The target is 5-formyltetrahydrofolate cyclo-ligase from Salibacterium qingdaonense.

Target sequence: MHKKKEIRRHIRNQFQHTAPAERNEETGYIYQHLFHSSLWKKSATIALTMSTRNEIDTVPVIEQAWQEGRQTAVPRADPAEESMTFYRISSFQETRQEFAGIWEPEPDPEAFVPPSAFDLIIVPGMAFDREKYRIGFGGGYYDRFLQTVEAPTCALLYSFQLFERIPHEPHDIPLDFLCTREGIL

Starting minibinder: MSRYERLYRRAKRYADETDNPSDYELAEYIRESFGGSEEQLERLERAVAIVRLYGEEFDPPEYLFR

Folding the sequences together gives this model.
């Protein structure tokens, strides 16, 4: 049985043992499928995470949204509530580098975006399965956030992040879409 | 229980869930920080939140030099 811990360890090893350049062709297919989808084209306000090295890079996705006149919001962690709040950004200068090279928005009340305002949510994760369940980073932040949203949810993932089946809890909410090099599932 | 101890227990719970050595290092760093300043506690609280939201690894020098 593949426990969540074992799956997370495997995925971390996959990212550590390959350079981003080795995934460039696959990354290009994933972006193309997303940008040509009706899901993307109908979206005016998009939630995304500022990506880390252990996931597909979201900076080009954010830049594409801006080039096309779409709004993007990125999260800021709230340690007291173990939650996150999204703020609209129109340039990376509206973010500040936090610990570990993570970029978070300034908590400007005028840039606040409520969950009900999103048209598309790009959800990060380590592993996904064919039923569109997700294994995240272990804090439950997105699991709690997804309970509050109505917008379509989509993950961007490499093929090694897709499993036939992964463990999940009865209360977990599967994503609506998975965007892979082969297309949107 | 102190705010430091509560944060340690939270970080330890997360590390047990992920089984990531870096997460255990963060939990131990917090335990070694018991009795520290409120400013240090707030930085550690953000570190725990960031590690869990973004899936990054704890690096003590980054927390000490902001």
């Amino acid at each position: 049985m593949h426990k969540k811990k074992e799956i997370r360890r495997h995925i971390r090893n996959q990212f550590q043992h390959t350079a981003p350049a080795e995934r460039n062709e696959e990354t290009g297919y994933i972006y193309q499928h997303l940008f040509h989808s009706s899901l993307w084209k109908k979206s005016a306000t998009i939630a995304l995470t500022m990506s880390t090295r252990n996931e597909i890079d979201t900076v080009p996705v954010i830049e594409q949204a801006w080039q096309e006149g779409r709004q993007t919001a990125v999260p800021r962690a709230d340690p007291a509530e173990e939650s996150m709040t999204f703020y609209r950004i129109s340039s990376f200068q509206e973010t500040r580098q936090e610990f570990a090279g993570i970029w978070e928005p300034e908590p400007d009340p005028e840039a606040f975006v409520p969950p009900s305002a999103f048209d598309l949510i790009i959800v990060p994760g380590m592993a996904f399965d064919r039923e569109k369940y997700r294994i995240g980073f272990g804090g439950g932040y997105y699991d709690r956030f997804l309970q509050t949203v109505e917008a379509p949810t989509c993950a961007l993932l490499y093929s090694f992040q897709l499993f036939e089946r992964i463990p999940h809890e009865p209360h977990d909410i599967p994503l609506d879409f998975l965007c892979t090099r082969e297309g949107i599932l | 229980m102190s705010r430091y101890e509560r944060l340690y227990r939270r970080a330890k719970r997360y590390a047990d869930e992920t089984d990531n050595p870096s997460d255990y290092e963060l939990a131990e760093y917090i335990r070694e920080s018991f009795g520290g300043s409120e400013e240090q506690l707030e930085r550690l609280e953000r570190a725990v939140a960031i590690v869990r939201l973004y899936g990054e690894e704890f690096d003590p020098p980054e927390y000490l030099f902001r």

Every structure and binding outcome here was predicted by computation, and none was measured.

The first mutant changed binder Asn20 to Leu and Ile50 to Val. Asn20, in a loop, lay against target Arg12, while Ile50 on helix 3 rested on target Glu98, Phe99 and Ile102. The pair came out far behind the starting design in the prediction. No reliable bound pose emerged, so contacts could not show which substitution was responsible.

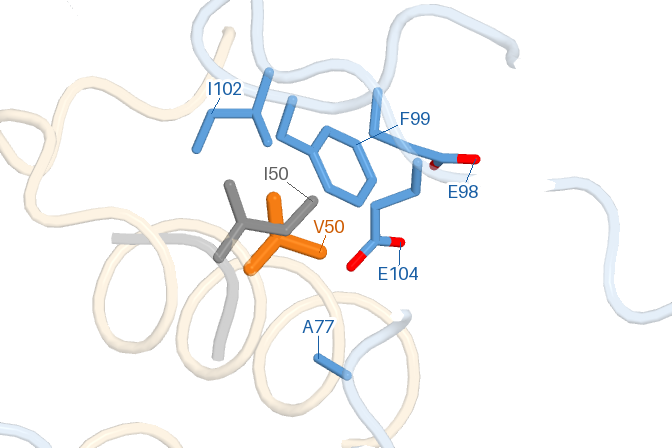
Binder Ile50 to Val, with the old side chain in gray, the new one in orange, and target Ala77, Glu98, Phe99, Ile102 and Glu104 in blue. These views use one predicted model apiece and draw its polar contacts as dashes; the discussion ignores those that don't recur across predictions.

Next came Arg52 to Gln on binder helix 3. The arginine hydrogen-bonded to the backbone of target Phe137 and touched Gly139 and Tyr141. This mutant came out ahead in the prediction and became the current lead. Gln52 kept only the Tyr141 contact, but binder Tyr14 moved its hydrogen bond from target Glu82 to the vacated Phe137 backbone, and binder Arg10 gained one to target Tyr141. The shorter, neutral side chain probably made room for helix 1 to engage this patch.

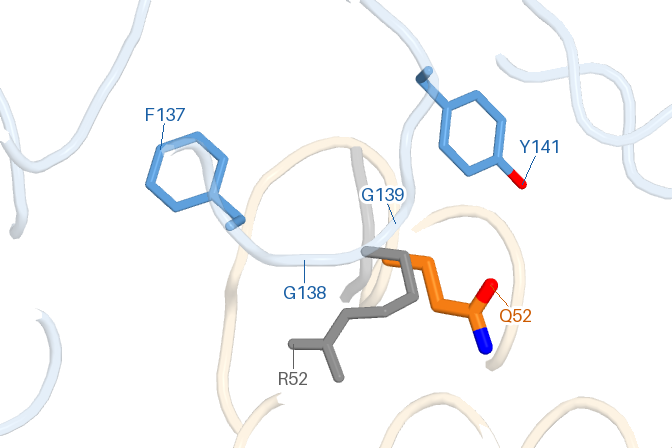
Binder Arg52 to Gln beside target Phe137, Gly138, Gly139 and Tyr141.

On that background, Ala49 to Glu replaced a small helix 3 residue that sat against target Pro79. The prediction put it far behind the current lead. Glu49 still touched Pro79, but binder Arg46 lost its hydrogen bond to the target Ala77 backbone, and binder Gln52 and Leu53 came off target Tyr141 and Tyr142, respectively. A larger, charged group facing proline may have nudged the helix out of place.

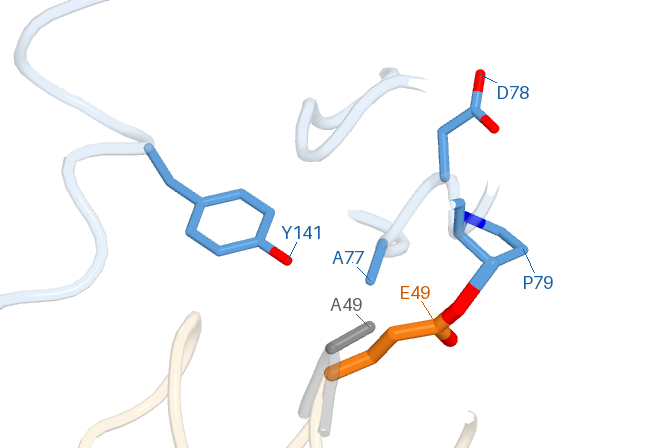
Binder Ala49 to Glu with target Ala77, Asp78, Pro79 and Tyr141.

Another mutant combined binder Tyr14 to Phe with Ile50 to Gln. Tyr14, on helix 1, bonded to the target Phe137 backbone and lay along Phe137, Gly138 and Gly139, while Ile50 touched target Glu98, Phe99 and Ile102. Together they fell far behind in the prediction. Phe14 kept the packing but had no hydroxyl for the bond. Gln50 left Ile102 and hydrogen-bonded to target Glu104 and the Phe99 backbone, while binder Arg46 lost its salt bridge to target Glu98. The new bonds apparently did not repay the losses, though neither substitution was isolated.

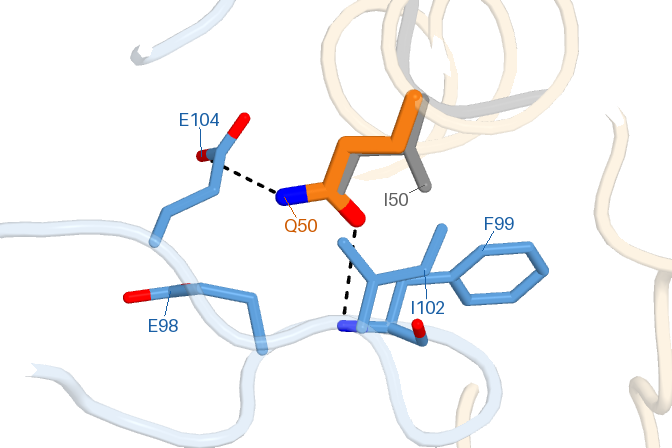
Binder Ile50 to Gln among target Glu98, Phe99, Ile102 and Glu104.

Binder Arg13 to Gln was paired with Leu53 to Val. Arg13 on helix 1 only grazed target Glu82, whereas Leu53 on helix 3 nestled among target Ala77, Met84, Tyr141 and Tyr142. In the prediction, this mutant finished far behind. Gln13 made no lasting contact, Val53 reached only Met84 and Tyr141, and binder Arg10 lost its hydrogen bonds to the target. Valine was plausibly too short for this hydrophobic pocket, although the change at 13 may have contributed.

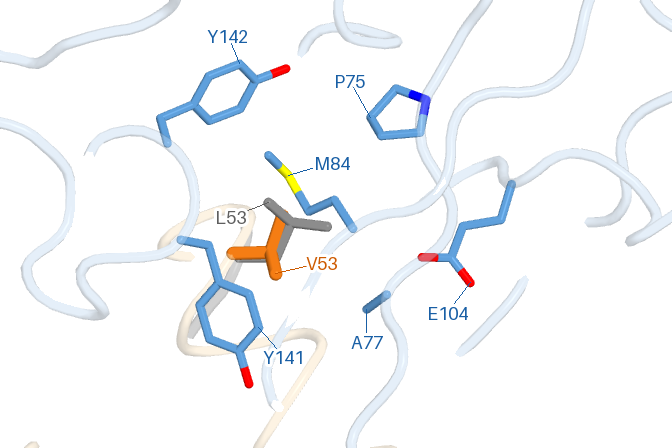
Binder Leu53 to Val with target Ala77, Met84, Tyr141 and Tyr142 among its neighbors.

Ala47 to His altered a binder helix 3 residue in contact with target Phe99. It came out about level in the prediction and was not kept. His47 also touched Phe99, while binder Phe58 no longer did, suggesting room for a ring but no net benefit.

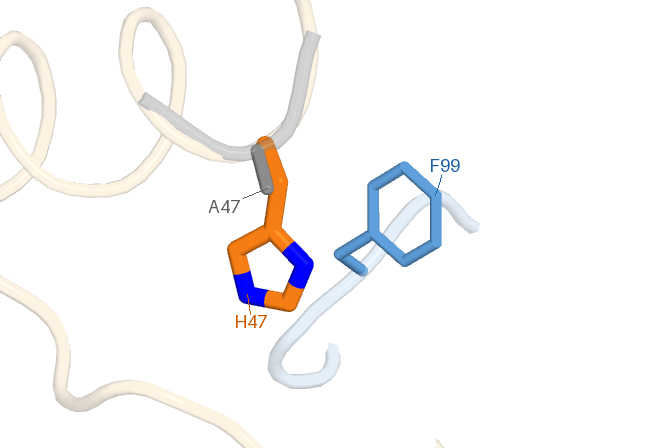
Binder Ala47 to His next to target Phe99.

On binder helix 4, Tyr63 to Met replaced a residue with no consistent target contact in the current lead. The predicted result was roughly a tie, and Tyr63 stayed. Met63 and binder Arg46 picked up target Phe99 as binder Ala47 and Phe58 let go of it, which looked like an even trade.

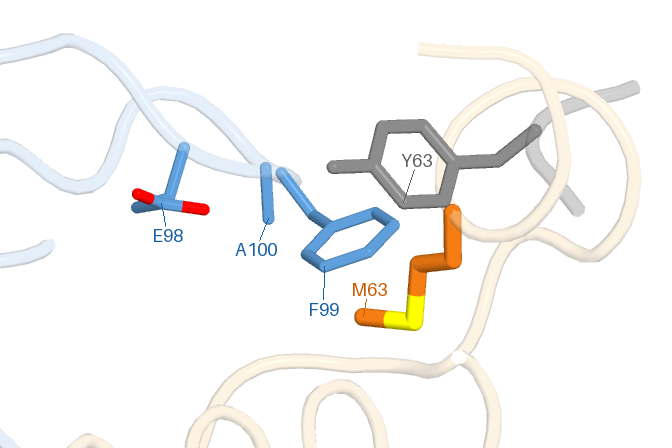
Binder Tyr63 to Met near target Glu98, Phe99 and Ala100.

Binder Tyr14 to Asn changed the residue that bonded to the target Phe137 backbone and covered Phe137 through Gly139. It came out behind in the prediction. Asn14 only brushed that loop, although binder Gln52 gained contact with target Gly139, and binder Glu57 with target Arg53. Asparagine probably lacked both the reach for the bond and a broad ring to lay over the glycines.

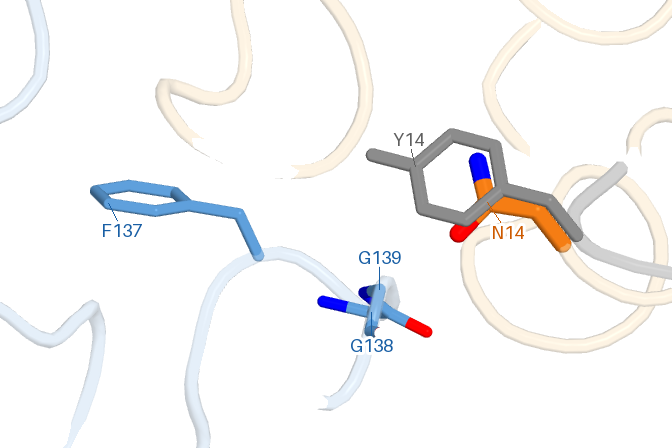
Binder Tyr14 to Asn alongside target Phe137, Gly138 and Gly139.

Glu45 to Met involved a binder helix 3 residue that made only glancing contact with target Pro79. The mutant landed far behind in the prediction. It had no dependable pose, and so light an original contact did not explain the drop.

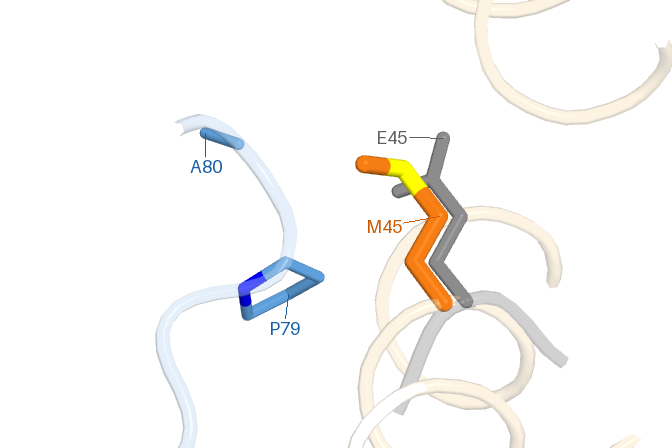
Binder Glu45 to Met near target Pro79 and Ala80.

One position along, binder Arg46 was changed to Leu. The arginine formed salt bridges with target Glu98 and Glu104 and bonded to the Ala77 backbone, while sitting near the like charge of target Arg76. The prediction placed this mutant far behind. The complex could not be modelled with confidence, likely because leucine could neither pair with the glutamates nor donate a side-chain hydrogen bond.

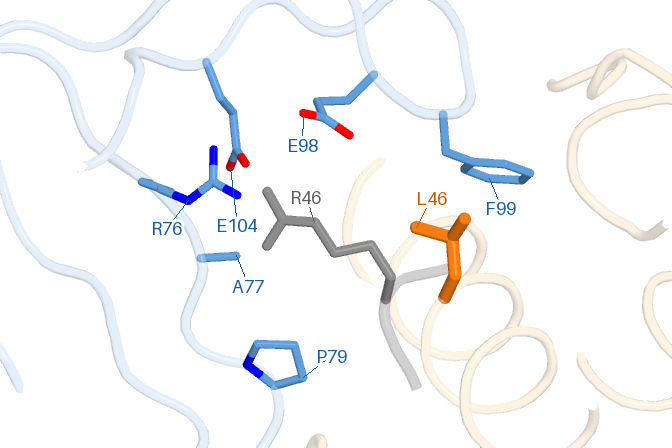
Binder Arg46 to Leu, laid onto the earlier design's pose, with target Arg76, Ala77, Pro79, Glu98, Phe99 and Glu104.

Binder Arg10 to Val came together with Tyr54 to Met. Arg10 on helix 1 made a salt bridge with target Glu82 and bonded to Tyr141 and the Pro79 backbone. Tyr54 on helix 3 touched target Thr52 and Ile102 and bonded to Glu104 and the Pro75 backbone. This combination ended up behind in the prediction. Val10 had no stable contact, and Met54 shifted to target Met50 and Thr52, bonding to the latter through its backbone. Both substitutions removed polar anchors, so either could have caused the decline.

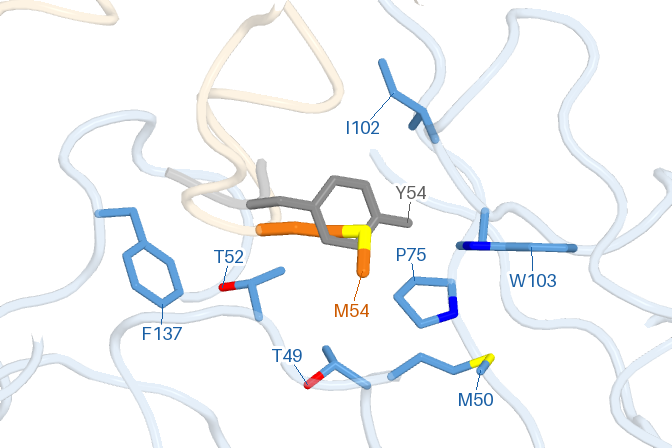
Binder Tyr54 to Met amid target residues including Met50, Thr52, Pro75 and Ile102.

In the binder loop after helix 3, Glu56 to Val was combined with Glu57 to Asp. Glu56 lay against target Thr52, Ala100 and Ile102, and Glu57 skimmed target Phe99 and Ala100. The mutant came out ahead in the prediction and became the current lead, with Gln52 retained. Both new residues had the same partners as the old. Valine may have suited those largely nonpolar neighbors better than a carboxylate, which is costly to shield from water, but Asp57 could share the credit.

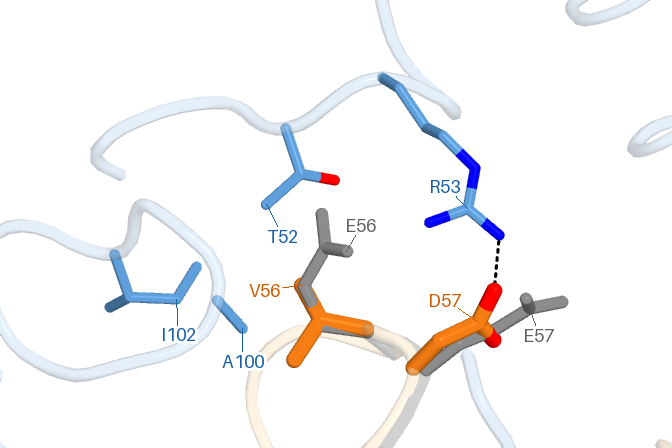
Binder Glu56 to Val and Glu57 to Asp with target Thr52, Arg53, Ala100 and Ile102.

From there, binder Glu28 to Asp was tried with Ile50 to Gln. Glu28 on helix 2 had no regular target contact, and Ile50 still rested on target Glu98, Phe99 and Ile102. The prediction had this mutant about even with the current lead, which stayed. Asp28 remained unengaged, while Gln50 touched Phe99 and hydrogen-bonded to target Glu98 and Glu104, perhaps offsetting the lost Ile102 contact. That cast suspicion on Phe14 in the earlier Gln50 mutant, though the backgrounds differed.

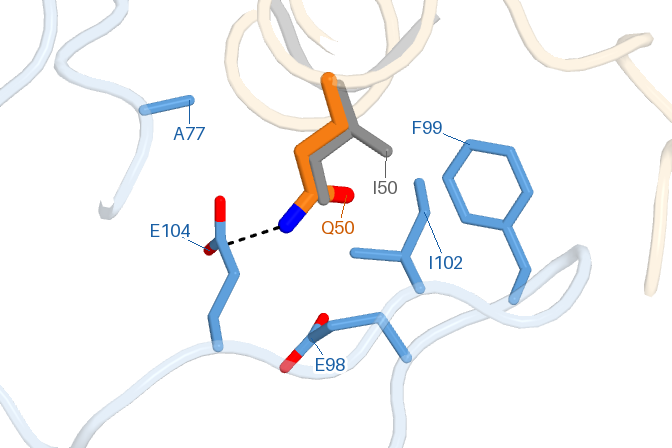
Binder Ile50 to Gln with target Ala77, Glu98, Phe99, Ile102 and Glu104.

Binder Tyr14 to Phe was then combined with Tyr54 to Leu. Tyr14 bonded to the target Phe137 backbone, and Tyr54 to target Glu104 and the Pro75 backbone. The pair came out far behind in the prediction. Phe14 preserved the ring contacts, and Leu54 touched target Thr49 and Ile102 and made a backbone bond to Thr52. The tyrosines' hydrogen bonds were gone, as was the bridge from binder Arg46 to target Glu98. Losing the hydroxyls was a likely cause, with each one's share unknown.

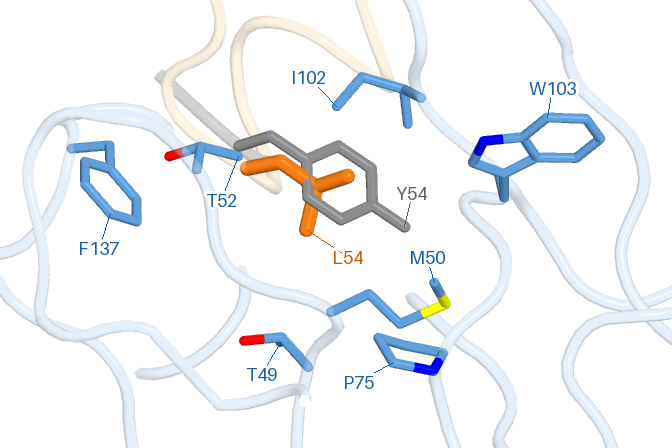
Binder Tyr54 to Leu amid target residues including Thr49, Thr52, Pro75 and Ile102.

Binder Tyr54 to Ile was paired with Gly55 to Lys. Tyr54 bonded to target Pro75 and Glu104 and touched Ile102, while Gly55 in the adjoining loop scarcely met target Asn54 and Phe137. In the prediction, this mutant fell far behind. No trustworthy pose was found. Isoleucine could not reproduce the tyrosine's bonds, and lysine may have crowded the site or strained a turn suited to glycine.

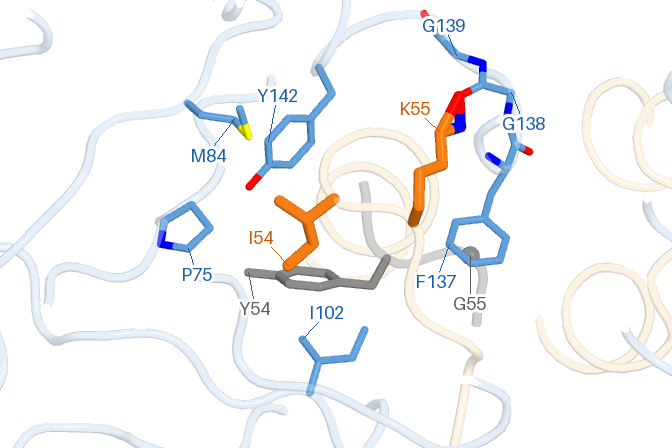
Binder Tyr54 to Ile and Gly55 to Lys amid target residues including Pro75, Met84, Ile102, Phe137 and Tyr142.

The best design overall carried Arg52 to Gln, Glu56 to Val and Glu57 to Asp. It came out far ahead of the start in the prediction, with a confidently modelled interface.

Final sequence: MSRYERLYRRAKRYADETDNPSDYELAEYIRESFGGSEEQLERLERAVAIVQLYGVDFDPPEYLFR

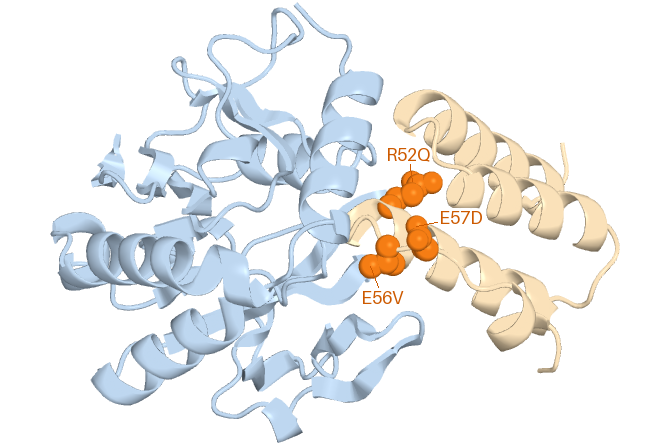
The final complex, with the target in pale blue, the binder in pale orange and the side chains that differ from the start as orange spheres.

Against this target, the predictions favored a binder helix 3 with Arg46 pairing with target Glu98 and Glu104, a small Ala49 against target Pro79, Leu53 filling the pocket by target Met84, Tyr141 and Tyr142, and Tyr54 bonding to target Pro75 and Glu104. On helix 1, they favored Arg10 facing target Glu82 and Tyr14 reaching the target Phe137 backbone, with Gln rather than Arg at nearby binder position 52. In the binder loop, Val56 with Asp57 was preferred to two glutamates. The evidence for positions 10, 53, 54, 56 and 57 came only from paired substitutions.

Binder positions around target Phe99 were more forgiving, accepting His47, Met63 and, in one background, Gln50, all without predicted gain. The predictions argued against Asn14, Met45, Leu46 and Glu49 individually, against Leu20 with Val50, and against combinations that shortened Leu53, removed the hydroxyl of Tyr14 or Tyr54, or replaced Gly55.